# Varying a minibinder against a Bacilli ATP-binding membrane protein

A phenylalanine set in a glycine-rich loop marks the binding site on this target, an ATP-binding membrane protein from Bacilli. The site also takes in a pair of tryptophans, a proline-bearing loop and several lysines and arginines.

The target sequence, possibly one domain of the protein: MILWINGAFGSGKTTCAKILEKKLPNAFLYDPEQVGFFIRDQLPKSLQQPDFQHHPEWREFNYRMLSKIATSFDGVIIVPMTLVDATYVDEIIGRLQRDGIDVRHLILEANRQTLVKRLNKRFEWFNSWGKAQIDRCQSAFESDIRAEKIITDHRSKQDVAQAVADRVGLTLSSK

The starting design, a 64-residue minibinder with four helices: MSVTLEEFQEIEFSEEFMKFMYFYDGYMMHLMEKFMELLDEEDEEGAEKVMIKMLKMFMEFLKE

Structure prediction before any mutation:
């Protein structure tokens, strides 16, 4: 099983993934971000993009790696990564699903106010930038991306991880 | 560049840093989220490493 944890900026995707990895008997935390920085470092500046996700090489690499791991690993592969482009979701998650791989795609959802509250309000320009990222992500999840949502408002990070596990039929160990 | 975690969170950044943040908005979204989560976990060493990575990218951006 591949468990893709999607969510807006500030949704707690990485924290949820770390809790699940710790509490599952056989889990592997796959980080798609690392190859993104590798690709940036191996490109002339004129060929770099604002997001590593825009590179077809990033999408293909992660598809191939996840396909390879899912074929040979009998545990849960946890993938915390924001995807807000429906084409990119189809090229990775959709393609894995069409190959017959069990991929569960969940969105960690929170009210805009909850996400904004997590921002550091001490520097005005940063809060503006952070709000723009939240708005971009939430707009895509409302109109472009179709996946099951886990509401995270008023829940502890342990309760969120339990809700994710329950939604996909996984049993977590005690603390 | 010697910047503390507190100074980074409280600093008013230049127009050039804002241009950088928007130019790399995808990369920076992932790095800033990781930075904030590490601060929430009280992992100051991890948060400092992410901050340094962002500042290195900014310095590279300024060279052109």
């Amino acid at each position: 099983m591949i468990l893709w944890i999607n969510g807006a900026f500030g949704s707690g995707k990485t924290t949820c993934a770390k809790i699940l990895e710790k509490k599952l008997p056989n889990a592997f935390l796959y980080d798609p971000e690392q190859v993104g920085f590798f690709i940036r470092d191996q490109l002339p500046k004129s060929l770099q993009q604002p997001d590593f996700q825009h590179h077809p090489e990033w999408r293909e690499f992660n598809y191939r790696m996840l396909s390879k791991i899912a074929t040979s690993f009998d545990g849960v592969i946890i993938v915390p990564m924001t995807l807000v482009d429906a084409t990119y979701v189809d090229e990775i998650i959709g393609r894995l699903q069409r190959d017959g791989i069990d991929v569960r795609h969940l969105i960690l959802e929170a009210n805009r106010q909850t996400l904004v509250k997590r921002l550091n309000k001490r520097f005005e320009w940063f809060n503006s930038w952070g709000k723009a990222q939240i708005d971009r992500c939430q707009s895509a999840f409302e109109s472009d991306i179709r996946a099951e949502k886990i509401i995270t408002d008023h829940r502890s990070k342990q309760d969120v991880a339990q809700a994710v596990a329950d939604r996909v039929g996984l049993t977590l160990s005690s603390k | 560049m010697s910047v503390t975690l507190e100074e980074f969170q409280e600093i008013e950044f230049s127009e050039e840093f804002m241009k950088f943040m928007y130019f790399y908005d995808g990369y920076m979204m992932h790095l800033m989220e990781k930075f904030m989560e590490l601060l929430d976990e009280e992992d100051e060493e991890g948060a400092e490493k992410v901050m340094i990575k962002m500042l290195k990218m900014f310095m590279e951006f300024l060279k052109e």

Every structure and outcome here was computed, and no affinity was measured. Each step applied one or two mutations to the running best, which at first was the starting design. Mutations always refer to the binder.

## Step 1: Y27I

Y27I lowered predicted affinity, and the starting design remained the running best. In binder helix 3, Y27 had rested against target F37, R40, P50, D51 and F52, while hydrogen bonding to the target backbone at G36 and P50. The isoleucine variant could not be placed reliably. A short, branched side chain probably cannot span this patch, and it has no hydroxyl to offer target G36.

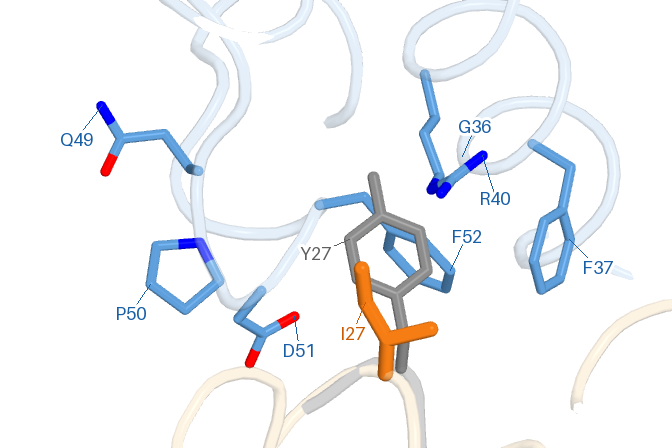
Y27I beside target G36, F37, R40, P50 and F52, with the old side chain in gray, the new one in orange and target residues in blue. Only one of the repeated predictions is pictured each time, with dashes for its possible hydrogen bonds; the description keeps to bonds found in a majority of the models.

## Step 2: D25F

D25F brought a large predicted loss and was dropped. Binder D25, at the start of helix 3, had only grazed target P50, W129, Q133 and R136, so its contacts do not explain the size of the loss. The variant had no dependable bound model. The ring may have crowded the site, or the helix may have missed aspartate's ability to stabilize its first turn.

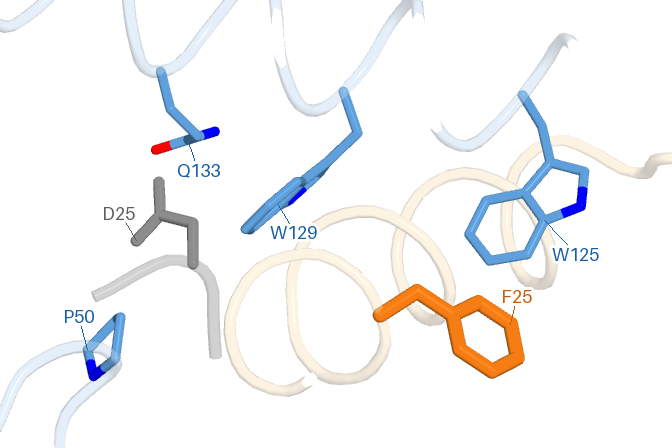
D25F laid onto the earlier design's pose, near target P50, W125, W129 and Q133.

## Step 3: G26N

The G26N variant was expected to be a much weaker binder and was set aside. Binder G26, early in helix 3, had formed a backbone-to-backbone hydrogen bond with target P50. With asparagine there, the binder's placement became uncertain. Glycine has no side chain, which probably lets the two backbones approach closely.

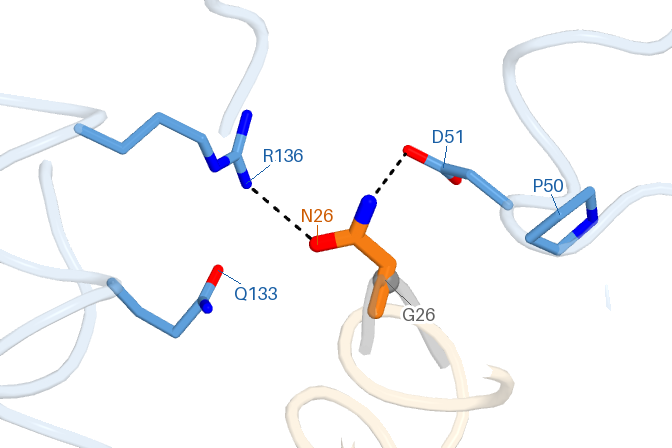
G26N with target P50, D51, Q133 and R136.

## Step 4: Y22K

Y22K left predicted affinity about the same and was not kept. Binder Y22 in helix 2 had leaned on target W129, whereas lysine found no lasting partner, and binder M21 lost its backbone hydrogen bond to that tryptophan. Elsewhere, binder Y24 and E33 gained hydrogen bonds to target R40 and the S11 backbone, respectively, and binder M36 met target F123. These gains may have offset the losses.

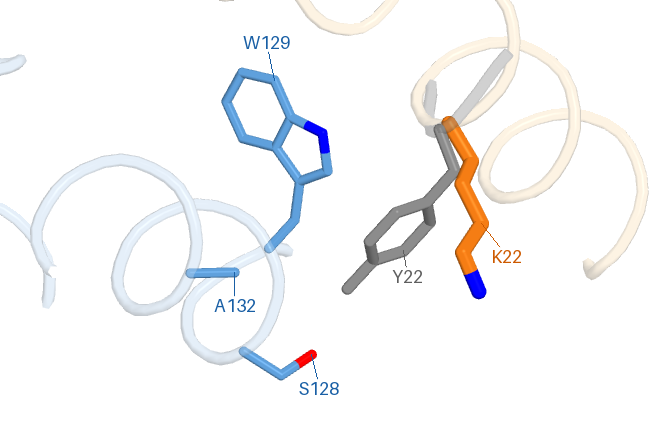
Y22K near target S128, W129 and A132.

## Step 5: F13K/E33D

With F13K/E33D the modelled interface improved, and this variant became the running best. Both positions kept their partners. The new lysine in helix 1 still lay against target W125, and the aspartate in helix 3 still touched target F9, hydrogen bonded to the G10 backbone and formed a salt bridge with the target's K13.

Binder M36 gained packing with target R122 and F123, and binder E37 with target G12, while binder Q9, F17 and H30 lost packing. The shorter acid may have seated helix 3 better, but neither mutation was tested alone, so neither can take the credit.

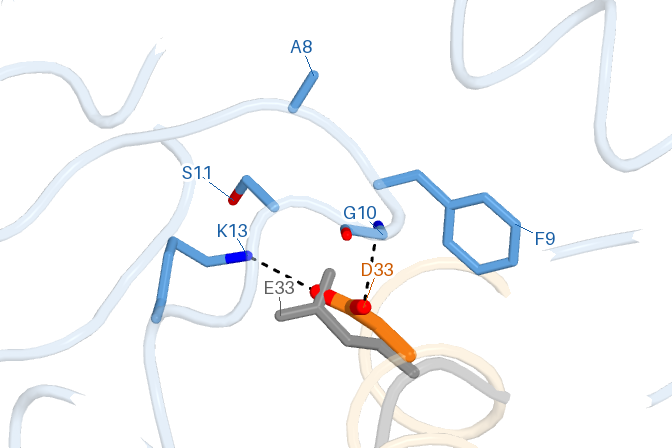
E33D with target A8, F9, G10, S11 and K13.

## Step 6: M21V/G26P

M21V/G26P was computed to be strongly unfavorable and was discarded. Binder M21 in helix 2 had engaged target W129 through packing and a backbone hydrogen bond, and binder G26 had bonded to target P50. No trustworthy arrangement emerged for the variant. Proline adds bulk and lacks a backbone amide hydrogen, making it a plausible cause, though valine's shorter reach may also have mattered.

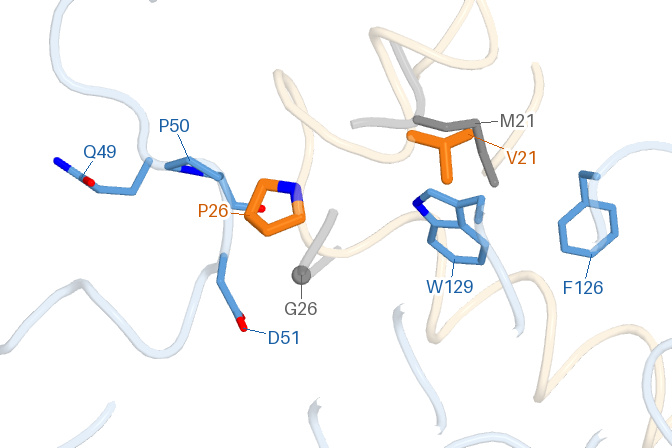
M21V/G26P laid onto the earlier design's pose, with target P50, D51, F126 and W129.

## Step 7: M28L

M28L was computed to be roughly neutral, so the running best stood. Leucine rested against target W129 from helix 3, as methionine had. This contact appears to accept either hydrophobic side chain.

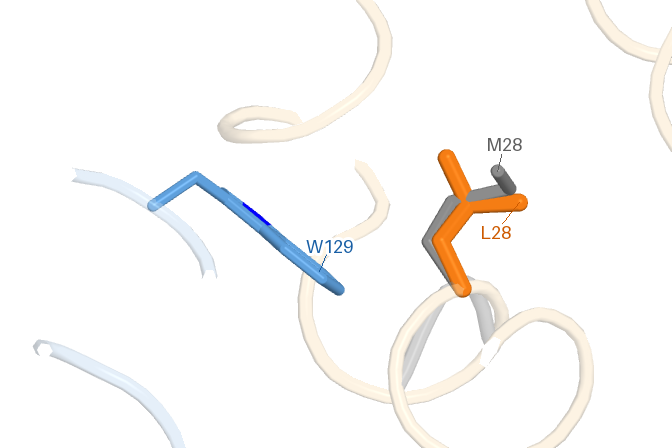
M28L beside target W129.

## Step 8: K34N

Predicted affinity hardly moved with K34N, which was not carried forward. Binder K34 in helix 3 had formed salt bridges with the target's D31 and E33. Asparagine instead hydrogen bonded to target E33, and binder E41 lost its packing against target T15. Salt bridges carry a cost in displaced water, which may be why a neutral polar group served about as well.

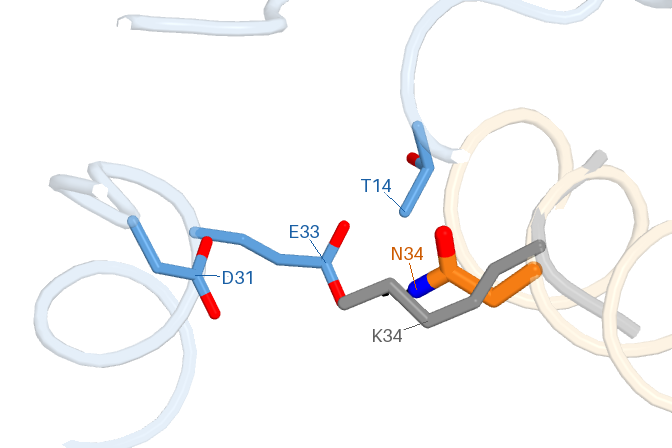
K34N with target T14, D31 and E33.

## Step 9: Y24P

The modelled interface deteriorated sharply with Y24P, and tyrosine was retained. From the loop before helix 3, binder Y24 had hydrogen bonded to target Q48 and lain against target P50. The proline variant lacked a convincing bound position. Besides removing the aromatic side chain, proline restricts the backbone and may have distorted the approach to binder G26 and Y27.

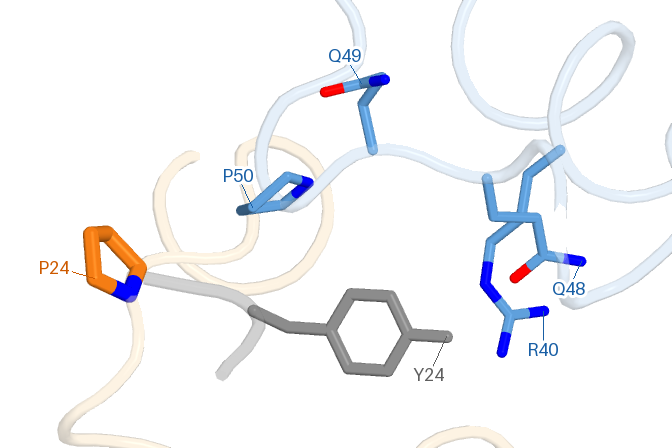
Y24P laid onto the earlier design's pose, near target R40, Q48, Q49 and P50.

## Step 10: G26Y/E64Q

G26Y/E64Q gave much lower predicted affinity and was rejected. Binder Y26 reached target D51 and R136 and hydrogen bonded to the arginine, but the backbone bond to target P50 disappeared. At the binder's C terminus, Q64 exchanged a salt bridge with target K45 for a hydrogen bond.

Binder M29 gained packing with target W129, while binder M21, Y27 and E60 lost hydrogen bonds to target W129, G36 and K45, respectively. The tyrosine probably displaced the binder, although its effect was not isolated. New contacts at a mutated position need not add up to a better interface.

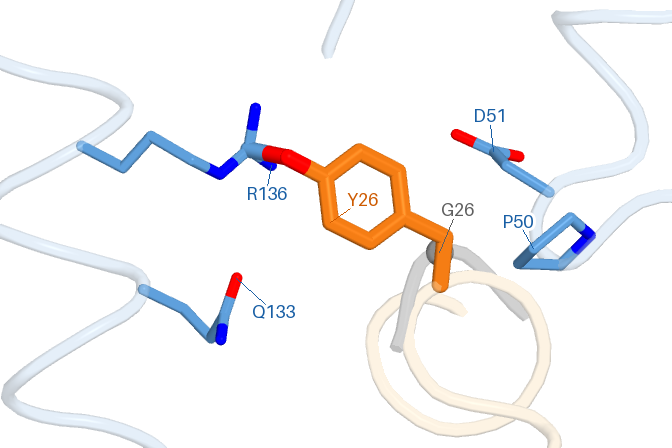
G26Y with target P50, D51, Q133 and R136.

## Step 11: G26Y/E37L

A large predicted loss followed G26Y/E37L, leaving the running best in place. Binder E37 in helix 3 had touched target G12 and hydrogen bonded to the backbones and side chains of target T14 and T15. A leucine side chain cannot make such bonds, and the glycine facing target P50 was again replaced. The variant's position was uncertain, and either change could have contributed.

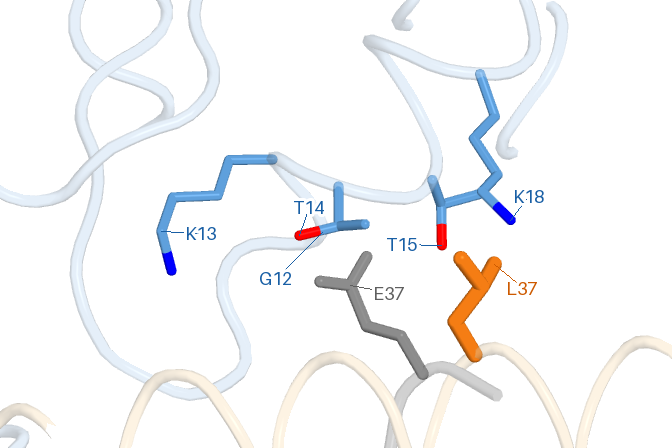
E37L near target G12, K13, T14, T15 and K18.

## Step 12: G26Y/M29D

The G26Y/M29D variant was expected to be a far weaker binder and was not adopted. Binder M29, a helical turn beyond the G26 bond to target P50, had nestled against target F9, T82 and Q133. The new complex could not be modelled with confidence. Burying a charge beside target F9 would probably be costly, but the accompanying glycine replacement prevents a separate verdict on M29D.

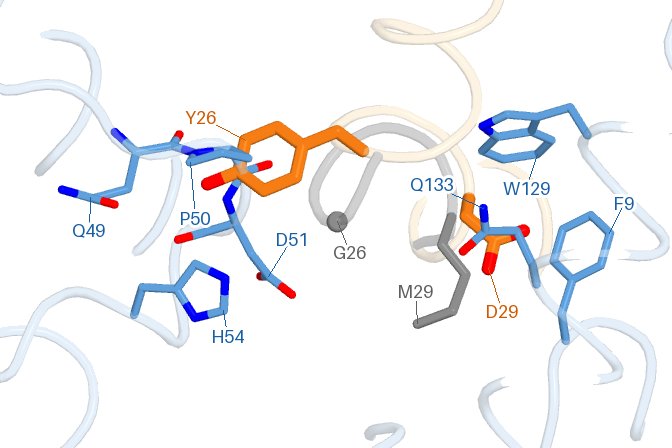
G26Y/M29D laid onto the earlier design's pose, with target F9, P50, D51, W129 and Q133.

## Step 13: K13A/M21F

K13A/M21F produced no clear predicted gain or loss, and neither mutation was kept. Alanine in helix 1 gave up the contact with target W125 and only brushed target F123. Phenylalanine in helix 2 spread across target W125, F126 and W129, without methionine's backbone hydrogen bond. Among other shifts, binder F17 and M18 picked up target W125, while binder M32 left target F123. Packing around these aromatic residues seems to have been redistributed with little net effect.

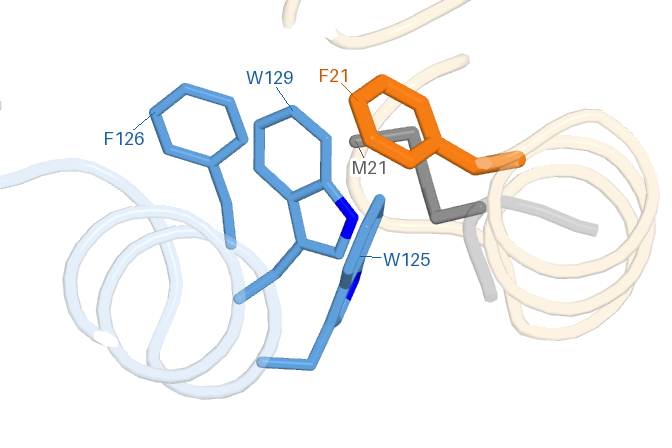
M21F with target W125, F126 and W129.

## Step 14: Y22I

With Y22I, predicted affinity was essentially unchanged, so tyrosine stayed. Like lysine in step 4, isoleucine made no persistent contact with the target. Binder M21 again lost its backbone bond to target W129, and binder Y24 again gained a hydrogen bond to target R40. Two such different replacements suggest that the tyrosine's packing against target W129 is dispensable.

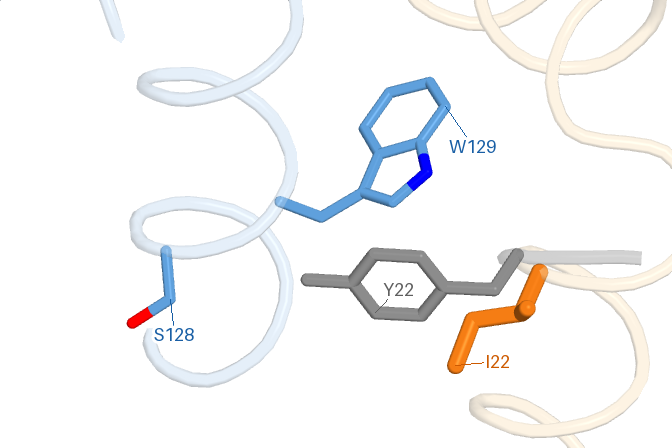
Y22I beside target S128 and W129.

## Step 15: E37D

E37D raised predicted affinity and joined F13K/E33D in the running best. Aspartate preserved the packing against target G12 and T14 and the hydrogen bonds to the target backbone at T14 and T15. It gave up the bonds to those threonines' side chains and formed a salt bridge with target R118.

Binder D40 also paired with target R118, binder H30 regained target M81, and binder M36 lost target R122. The shorter acid apparently let helix 3 engage R118 on the target while still holding the threonine backbones.

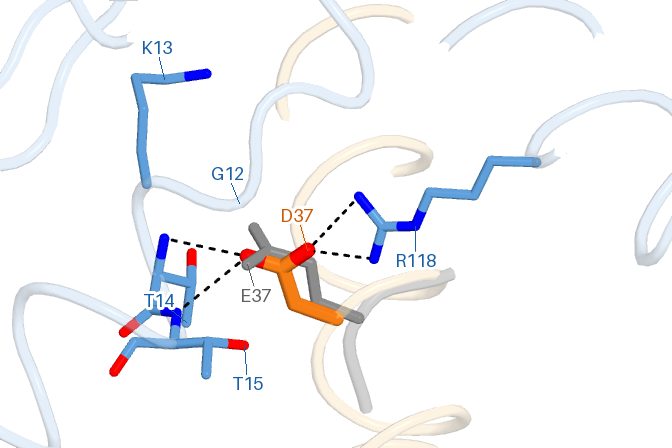
E37D with target G12, T14, T15 and R118.

## Step 16: D37Q/L39F

D37Q/L39F was computed to be highly unfavorable and was dropped. Glutamine still hydrogen bonded to the backbones of target T14 and T15, but the salt bridges from binder positions 37 and 40 to target R118 vanished. Further along helix 3, L39 had made packing contact and a backbone hydrogen bond with target R122, which phenylalanine scarcely reached. Both the lost charge and the loosened packing are plausible causes.

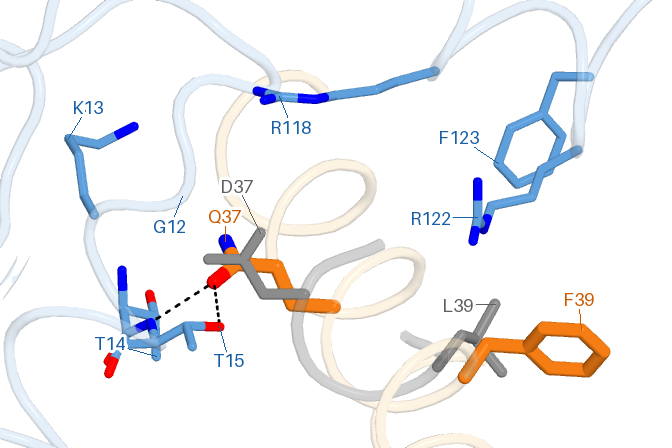
D37Q/L39F with target T14, T15, R118, R122 and F123.

## Step 17: K63A

K63A made no appreciable difference to predicted affinity and was not retained. In the binder's C-terminal loop, neither lysine nor alanine had a consistent target partner, which fits the neutral result.

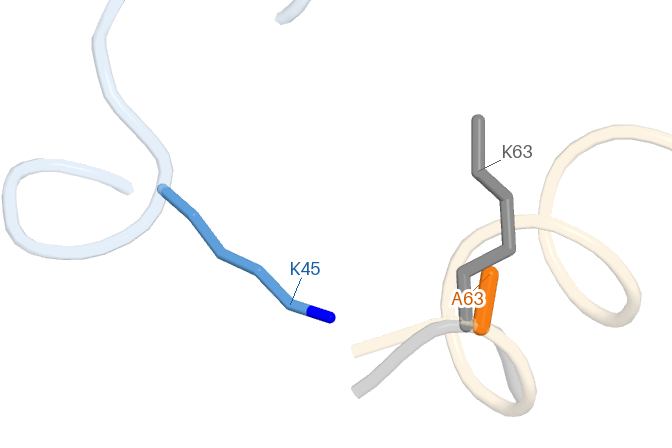
K63A shown with target K45.

## Step 18: E12S

E12S produced a large predicted gain and entered the running best. In helix 1, glutamate had simply rested against target F126. Serine kept that contact and added hydrogen bonding to target W125 through both its backbone and its side chain.

Binder L5 and F8 now met target F123, and binder Q9 bonded to the backbone of target R122. The small side chain probably let helix 1 settle closer to this aromatic loop. That apparently outweighed the contacts lost by binder Y27, H30 and M36 with target G36, M81 and F123, respectively.

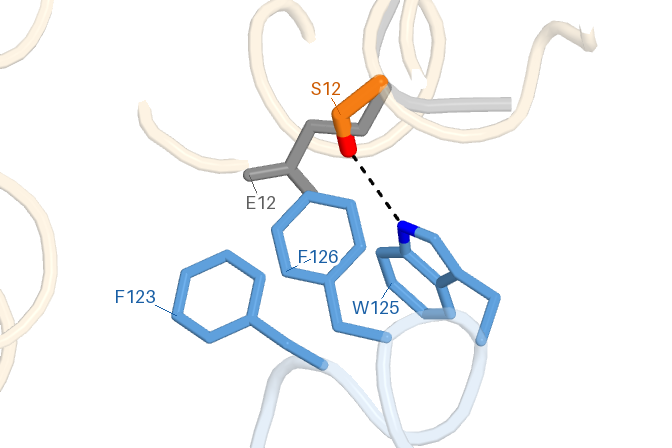
E12S with target F123, W125 and F126.

## The resulting design

The best design overall carried E12S/F13K/E33D/E37D and was expected to be a much stronger binder than the start, with a confidently modelled interface.

Its sequence: MSVTLEEFQEISKSEEFMKFMYFYDGYMMHLMDKFMDLLDEEDEEGAEKVMIKMLKMFMEFLKE

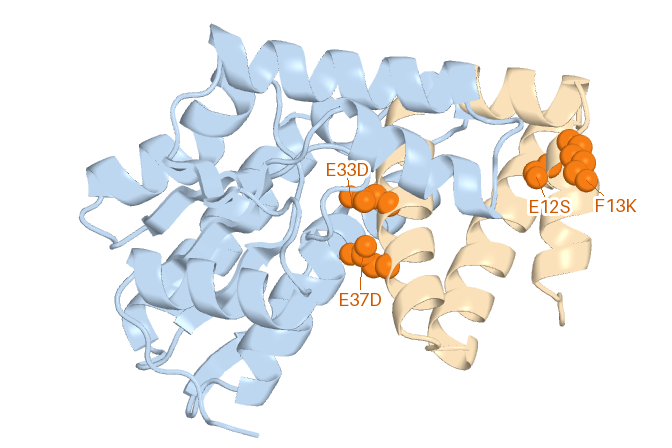
The whole final complex, with the target in pale blue, the binder in pale orange and side chains that differ from the start as orange spheres.

## What this target wants from a binder

The predictions favor an interface carried by binder helix 3. At its start, they favor glycine at 26 against target P50 and tyrosine at 27 across target F37, R40 and F52, preceded by binder Y24 and D25. In its middle, hydrophobic side chains at 28, 29, 32 and 36 covered target F9, W129 and their neighbors in the final model, although positions 32 and 36 were never varied.

Near the target's glycine-rich loop, the predictions favor short acids. Binder D37 engaged target R118 and the T14 and T15 backbones, supported by binder D40. Binder D33 paired with target K13, though its predicted benefit was seen only together with F13K. On helix 1, they favor a small hydrogen-bonding serine at 12, beside target W125 and F126.

Binder positions 22, 28, 34 and 63 tolerated the replacements tried, without predicted gain. The predictions argue against replacing binder G26, and against isoleucine at 27, phenylalanine at 25 or proline at 24. An uncharged residue at 37, aspartate at 29, valine at 21 and phenylalanine at 39 also warrant caution, although each appeared only alongside another mutation.